Client: The target is a DUF5063 domain-containing protein from Gammaproteobacteria. Its sequence is: MTAQFENLREIASEYCHIIESVGEDRSDWLKKVFKVLPQLHAAIAVMLEQDSAGGHPVEANLELRFSLFTKLHQLLGEKDAYWMEYDLGHEECRSGSLADDLTDIYCELKQGLMMLEEEESNADGILRNWRAGYRIHWGQHLVDAERHLYDLSTRGRI

The starting design is a 64-residue minibinder: MKLKQLIKKVMEFVPDRDHVRGWAAIIKLLDGDEDGNLEFAVEENVLTPEQAEEVLEFYRELKQ

Predicted structure:
């Protein structure tokens, strides 16, 4: 595995651990998410130029997603919802949810991490799947989450 | 009681990018107001009226 992939793997693992630990004795989980998401973005971005081949689709685990979403939604309360700004000249903004963003990122990354722990030879397929997912799924959630967390931070709500 | 089946039924109609609206529909159903539970989803264009009726029928069968 390359040094770039190992860096991505470490940051993905750190993110997933933060999410898995919400609701424990730690009251600062959102600050940790705020700090790790830019690192995750930088780690995936440097790898997007290396391969255009498709990866394995991440199979949805809807029960896990709903359960995690519900937990994060409740912990976040009024910090959860946001409006995305209008696309200039085209479509109305959509409402978004930080809980939904964090859940989708978690599920995409965690599935790959679990497969890697089962068998290291899965690494190439996992990376392809993470890149494909970034382009069509969790990449948009990452951007939206970073934007909303920035807004919360500048208003002193982190 | 059969939450996994309900989630699967609702989310088969919901695009991946709209998951939060699907979650909201499921939460409203679980709150027990059948008539109001999916009106939100239809108004927000998450489900067609036909899909909402299909989900309601499925939910009522699960409660039995």
């Amino acid at each position: 595995m390359t040094a770039q992939f190992e860096n991505l793997r470490e940051i993905a693992s750190e993110y997933c651990h933060i999410i898995e630990s919400v609701g424990e004795d730690r009251s600062d989980w959102l600050k940790k998410v705020f700090k790790v998401l830019p690192q995750l973005h930088a780690a995936i971005a440097v790898m997007l130029e290396q391969d255009s081949a498709g990866g394995h689709p991440v199979e949805a685990n809807l029960e896990l997603r709903f359960s995690l979403f519900t937990k994060l939604h409740q912990l976040l309360g009024e910090k959860d919802a946001y409006w995305m700004e209008y696309d200039l000249g085209h479509e109305e903004c959509r409402s978004g949810s930080l809980a939904d963003d964090l859940t989708d990122i978690y599920c995409e990354l965690k599935q790959g991490l679990m497969m890697l722990e089962e068998e290291e030879s899965n690494a190439d397929g996992i990376l392809r799947n993470w890149r494909a997912g970034y382009r069509i799924h969790w990449g948009q959630h990452l951007v939206d989450a970073e934007r909303h967390l920035y807004d919360l931070s500048t208003r002193g709500r982190i | 009681m059969k939450l996994k089946q309900l989630i699967k039924k609702v989310m088969e109609f919901v695009p991946d990018r709209d998951h939060v609206r699907g979650w909201a529909a499921i939460i409203k159903l679980l709150d027990g107001d059948e008539d109001g539970n999916l009106e939100f989803a239809v108004e927000e264009n998450v489900l067609t009226p036909e899909q909402a009726e299909e989900v309601l029928e499925f939910y009522r069968e699960l409660k039995q």

Where does it sit on the target?

Consultant: It covers a helical surface made of target residues L62, E63, R65, F66 and F69, and reaches to D100 and a strand running from R94 to S97. The binder faces this site with its first two helices and the loop between them. All structures and binding changes here are computed predictions, not measurements.

Client: Assume I27S is introduced into the binder. Is binding to the target predicted to drop?

Consultant: Yes, it is predicted to drop. I27, on helix 2, rests against the target's F66, and with serine the binder cannot be placed with confidence. A small polar side chain is probably a poor cover for an aromatic ring. The starting design remains the incumbent, meaning the best so far.

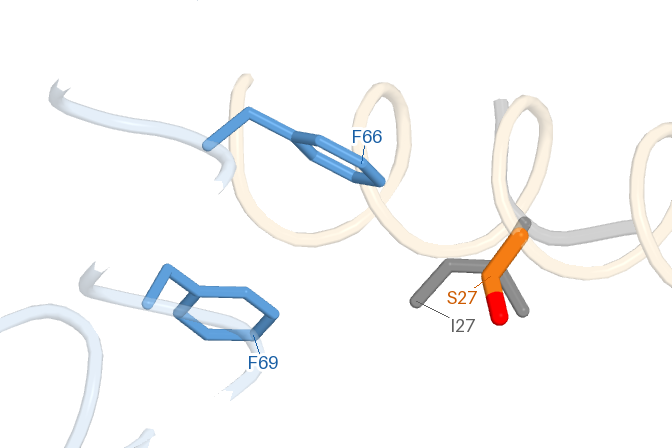
I27S beside target F66 and F69, with the old side chain in gray, the new one in orange and target residues in blue. In every panel, a dashed line is a polar contact in that particular model; some don't hold up in repeat predictions, and the text doesn't count them.

Client: Is the W23D candidate predicted to improve on the incumbent?

Consultant: No, it is a large predicted step backward. W23, on helix 2, lies against target R65, F66 and F69 and hydrogen bonds to D100. Aspartate yields no reliable bound arrangement, plausibly because it removes the broad ring and brings a negative charge toward D100.

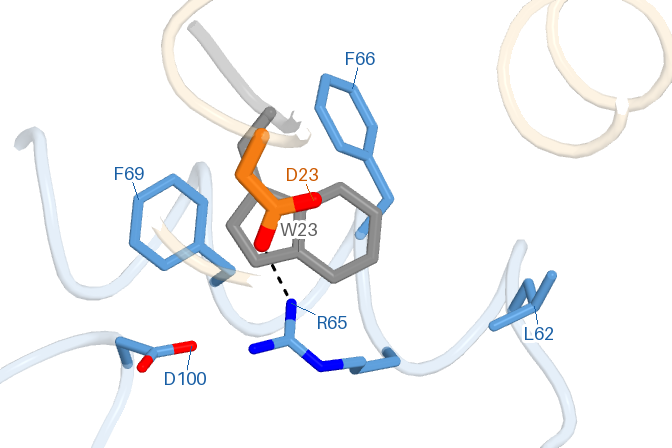
W23D with target L62, R65, F66, F69 and D100.

Client: Is R17H expected to be affinity-enhancing or affinity-reducing?

Consultant: It is expected to be neither. The binder's loop residue R17 sits near the target's R94, positive beside positive, while histidine makes no lasting contact. Removing that apparent repulsion brings no clear benefit, so R17 stays.

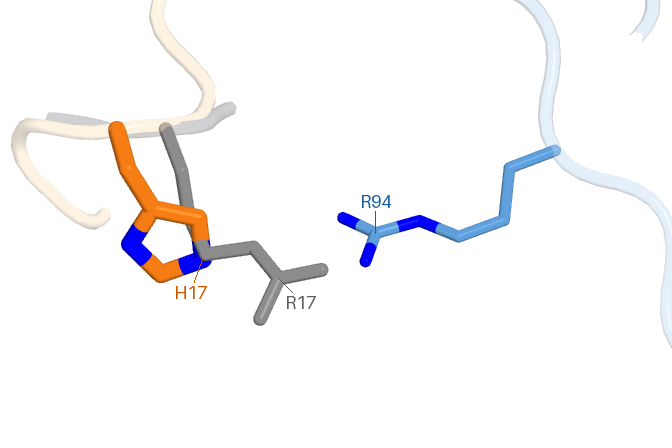
R17H with target R94.

Client: Does V20H help or hurt?

Consultant: It is predicted to help. On helix 2, valine touches target F69, S97 and D100. Histidine keeps the latter two, adds G96, and hydrogen bonds to both the backbone and side chain of S95. A flat, polar ring seems to suit this strand. Elsewhere, binder I27 reaches target F69, and binder R21 no longer sits close to target R94. This candidate becomes the incumbent.

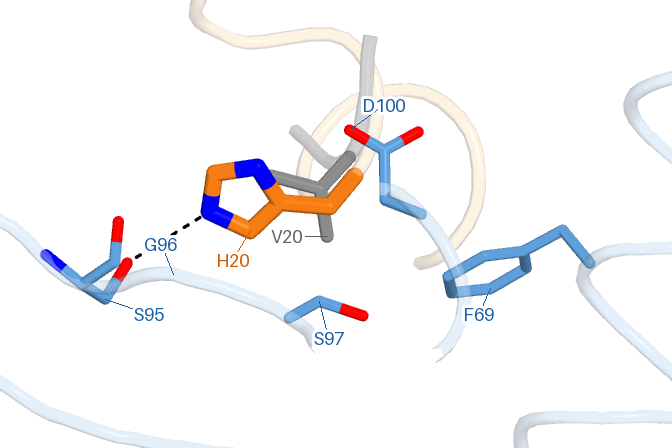
V20H with target F69, S95, G96, S97 and D100.

Client: Suppose A24M is added. Is binding predicted to drop?

Consultant: No, it is predicted to rise. Alanine at this helix 2 position has no consistent contact, whereas methionine reaches the target's F69 and H73, probably extending the hydrophobic interface. The incumbent now carries V20H+A24M.

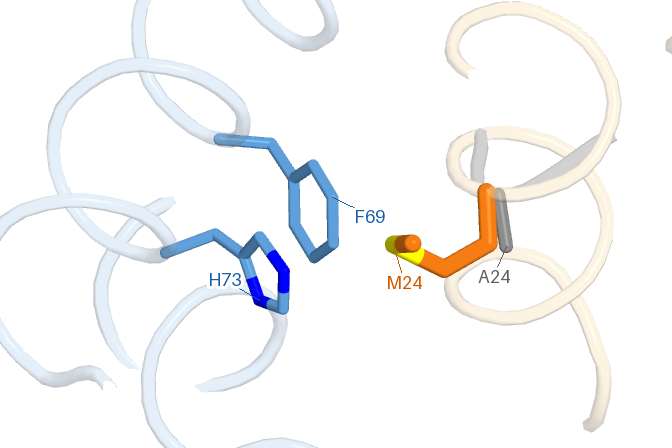
A24M with target F69 and H73.

Client: Would D16L be a predicted improvement on that incumbent?

Consultant: No, the two are predicted to be roughly equal. In the binder's loop, D16 only grazes target H137. Leucine makes fuller contact with it, but this peripheral spot appears to offer little, and the edit is not kept.

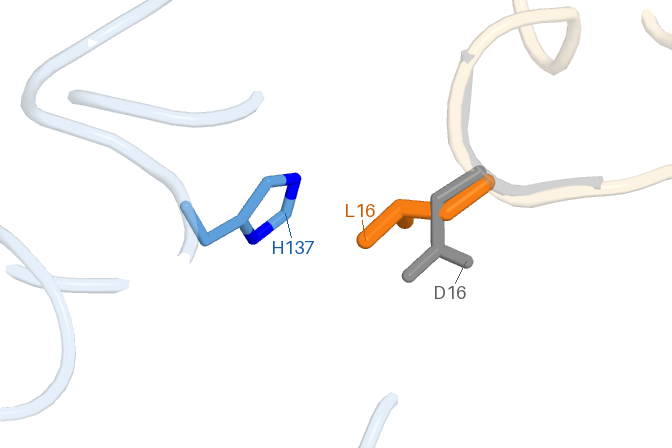
D16L with target H137.

Client: Is H20Q expected to enhance affinity or reduce it?

Consultant: It is expected to reduce it. Glutamine still hydrogen bonds to target S95, through the backbone, and still meets S97 and D100. However, the G96 contact goes, and binder W23 loses touch with target L62. A hydrogen bond apparently does not replace the ring's fit, so H20 stays.

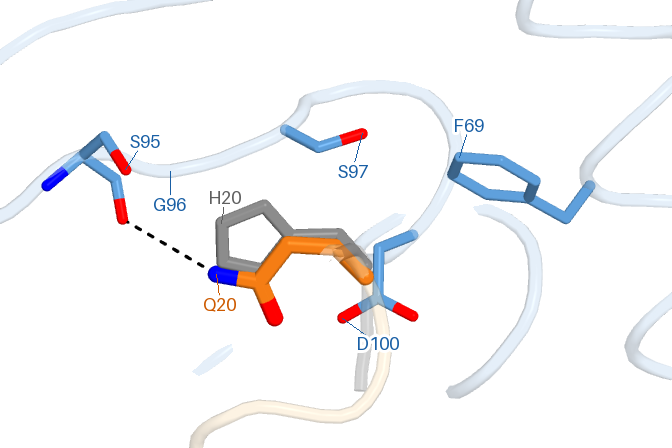
H20Q with target F69, S95, G96, S97 and D100.

Client: Does L3V+R17E help or hurt?

Consultant: The pair is predicted to hurt and is set aside. On helix 1, L3 leans on target F66, which the shorter valine scarcely reaches. Glutamate at 17 only brushes target R94, forming no salt bridge despite the opposite charge. Binder H20 also loses its hydrogen bond to target S95. Neither edit can be blamed alone.

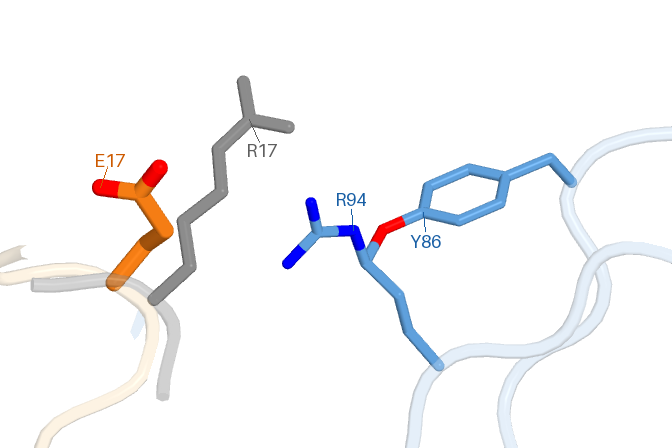
R17E with target Y86 and R94.

Client: Assume H20F is introduced. Is binding predicted to fall?

Consultant: No, it is predicted to stay level. Phenylalanine gives up the hydrogen bond to target S95 but keeps G96, S97 and D100 and adds F69. Binder W23 and I27 lose their respective contacts with target L62 and T70. This suggests that a flat ring against the strand can serve even without the hydrogen bond. The incumbent keeps H20.

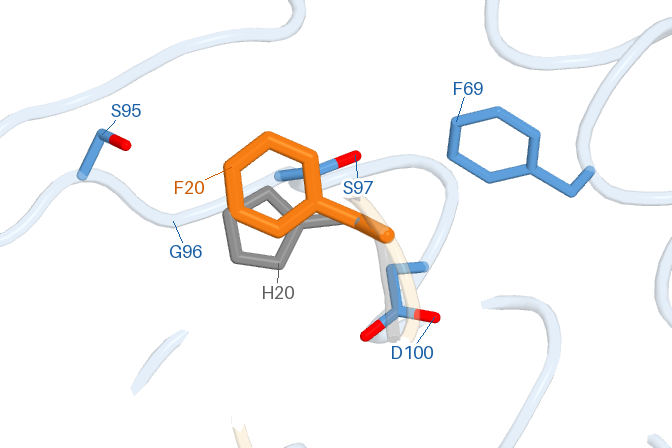
H20F with target F69, S95, G96, S97 and D100.

Client: Is the R17N+L30Y candidate predicted to beat the incumbent?

Consultant: No, it is predicted to fall far behind. Asparagine at 17 leaves target R94 and just skims H141. On helix 2, L30 touches target F66, but the bulkier tyrosine finds no stable partner. Among other shifts, binder D18 gains a salt bridge with target R94, while binder R21 brings its like charge near it. Uncovering F66 may contribute, but the two edits are not separated.

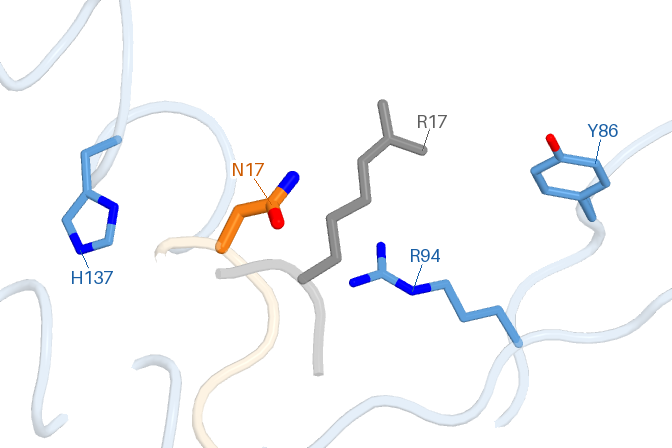
R17N with target Y86, R94 and H137.

Client: Is W23R expected to be affinity-enhancing or affinity-reducing?

Consultant: It is expected to be strongly reducing. Arginine forms a salt bridge with target D100 and still touches F66 and F69, but loses tryptophan's contacts with L62 and R65. The charge pair apparently cannot make up for a large, rigid ring filling that space. W23 stays.

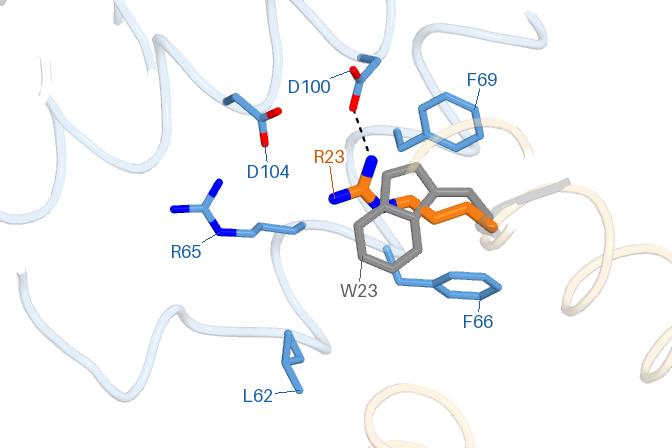
W23R with target L62, R65, F66, F69, D100 and D104.

Client: Does K4E help or hurt?

Consultant: Neither, by prediction. K4, on helix 1, makes only glancing contact with target E63. Glutamate puts a like charge there, and binder W23 loses target L62, at no clear cost. The position seems tolerant, and the incumbent is unchanged.

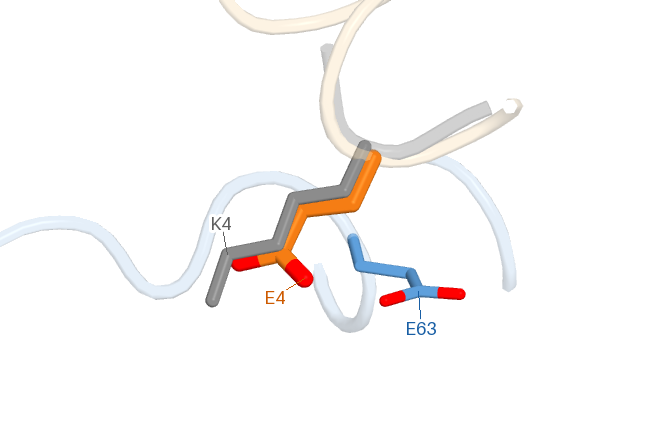
K4E with target E63.

Client: If H20R is introduced, is binding predicted to drop?

Consultant: Yes, it is predicted to drop sharply. Arginine hydrogen bonds to target S95 and touches F69 and S97, but loses G96 and D100. Binder R21 also loses its hydrogen bond to S95, and W23 and I27 lose target L62 and T70. As with glutamine, a flexible chain seems a poor substitute for a ring, so H20 stays.

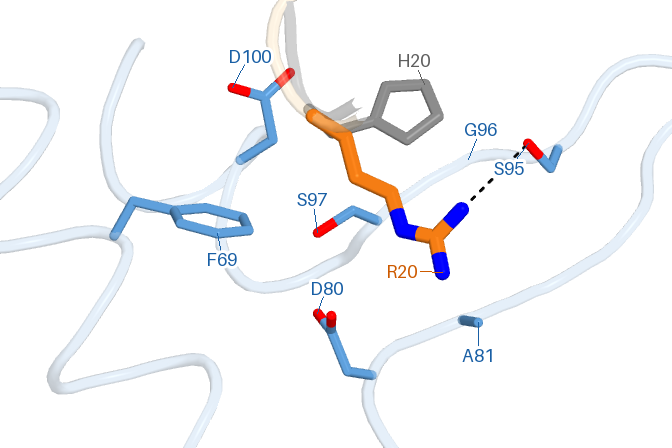
H20R with target F69, S95, G96, S97, D100 and their neighbors.

Client: Is R17L predicted to be an improvement on the incumbent?

Consultant: No, it is a large predicted setback and is not kept. Leucine trades the like charge near target R94 for contact with Y86, and binder H20 gains target F69. Those changes look harmless, so the contacts do not explain the result.

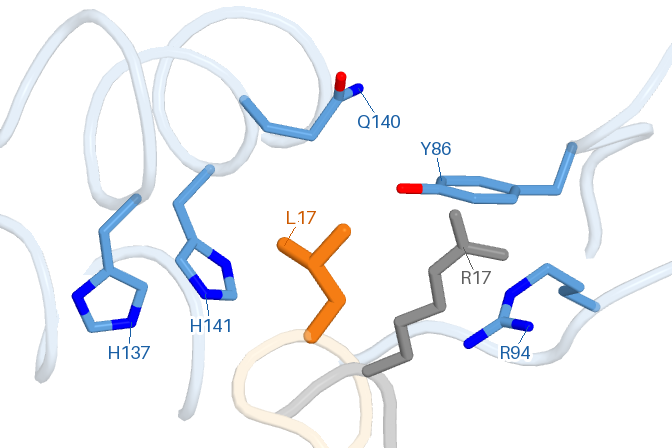
R17L with target Y86, R94, H137, Q140 and H141.

Client: Is L3F+W23S expected to raise affinity or lower it?

Consultant: It is expected to lower it greatly, so the incumbent stands. Binder L3 and W23 both normally meet target F66, and W23 also spans L62, R65, F69 and D100. With both edits, the binder's placement is uncertain. Losing tryptophan is the likely cause, given its other replacements, though the effect of L3F alone is unknown.

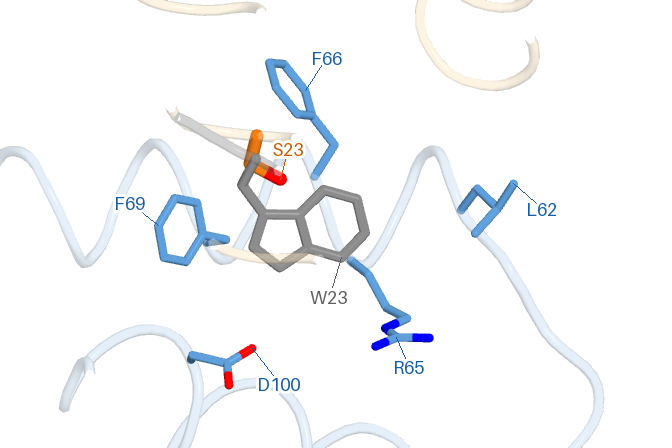
W23S with target L62, R65, F66, F69 and D100.

Client: Does R21L+M24V help or hurt?

Consultant: It is predicted to help. Both sit on helix 2. Leucine at 21 replaces a hydrogen bond to target S95 with a faint touch, and valine at 24 keeps target F69 but gives up H73. These lost contacts do not explain the gain. Shorter side chains may cost less to hold still, but that is conjecture, and neither edit gets separate credit. The incumbent now carries H20, L21 and V24.

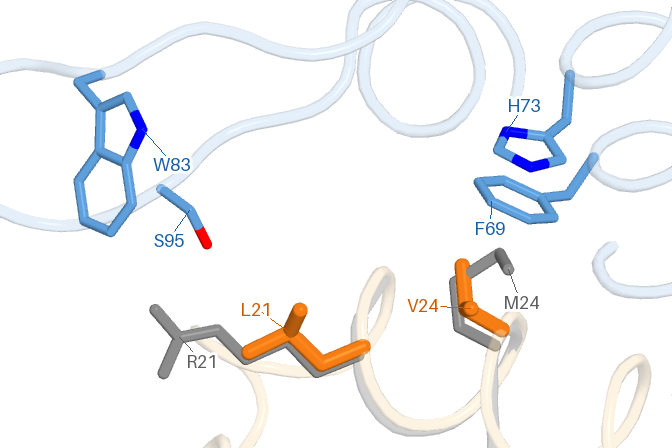
R21L+M24V with target F69, H73, W83 and S95.

Client: Assume L3V+K4L is introduced. Is binding predicted to drop?

Consultant: No, it is predicted to hold level. Valine at 3 maintains the contact with target F66 here, and leucine at 4 lightly touches L62 as well as E63. This end of helix 1 seems accommodating, but neither edit is carried forward.

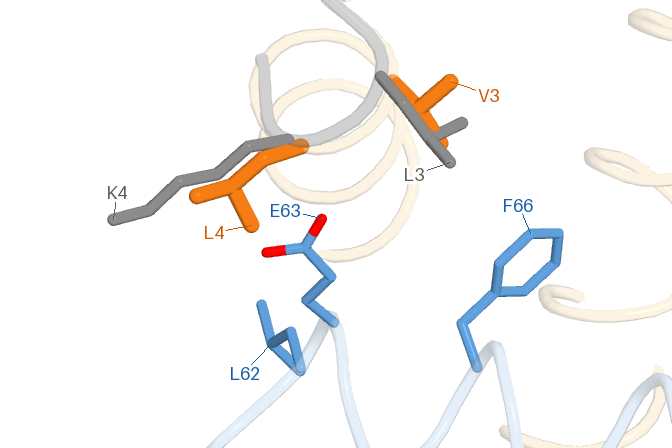
L3V+K4L with target L62, E63 and F66.

Client: Is the I26Y candidate predicted to improve on the incumbent?

Consultant: No, it is predicted to be far worse. I26, on helix 2, sits against target F66, and tyrosine leaves no dependable bound structure to inspect. Its larger ring and hydroxyl may crowd the interface or disturb the binder's own core. I26 stays.

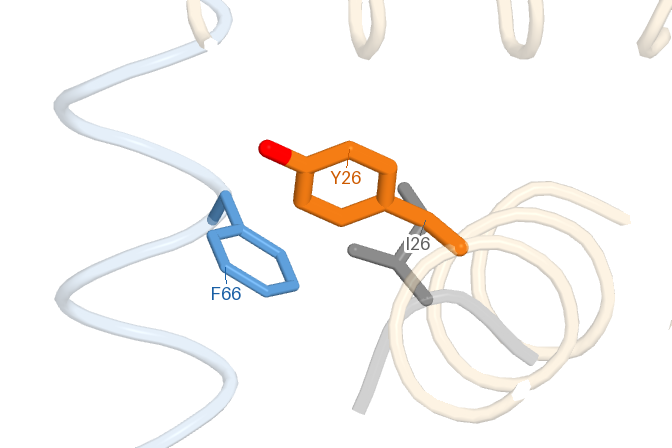
I26Y with target F66.

Client: On the present incumbent, is K4E expected to enhance or reduce affinity?

Consultant: It is expected to do neither. Lysine's marginal contact with target E63 again becomes a pairing of like charges, while binder L3 gains contact with E63. Charge at position 4 appears to matter little in either background, and K4 is retained.

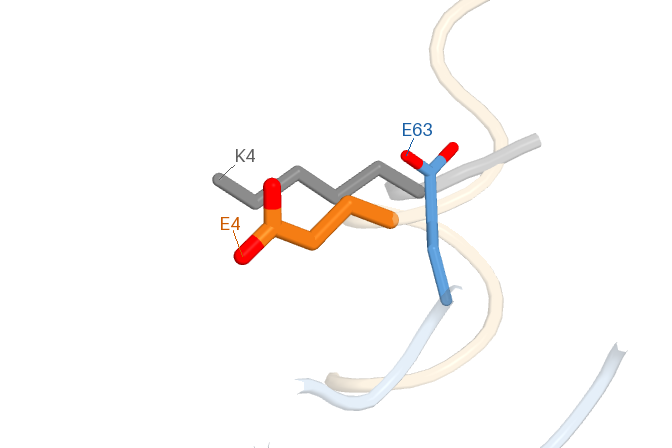
K4E beside target E63.

Client: Which design comes out best overall?

Consultant: The one carrying V20H+R21L+A24V relative to the start. It is predicted to bind far better than the starting design, and its interface is modelled with confidence. Its sequence is: MKLKQLIKKVMEFVPDRDHHLGWVAIIKLLDGDEDGNLEFAVEENVLTPEQAEEVLEFYRELKQ

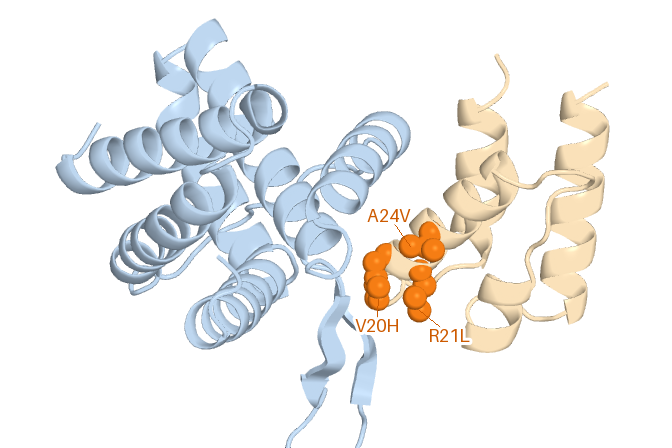
The whole final complex, with the target in pale blue, the binder in pale orange and the side chains of V20H+R21L+A24V as orange spheres.

Client: What does this target want from a binder?

Consultant: The predictions favor aliphatic side chains around the target's F66, supplied by binder L3, I7, I26, I27 and L30, together with a tryptophan at 23 that spans target R65, F66 and F69 and hydrogen bonds to D100. At binder position 20 they favor a flat ring against target G96 and S97, with histidine and phenylalanine about equal. Leucine at 21 and valine at 24 are favored as a pair, the valine meeting target F69. Binder positions 4 and 16 look permissive.

On the binder, the predictions argue against replacing W23, putting glutamine or arginine at 20, serine at 27 or tyrosine at 26, and possibly against tyrosine at 30. They favor leaving arginine or histidine at 17, even though arginine's charge looks ill-matched to the target's R94.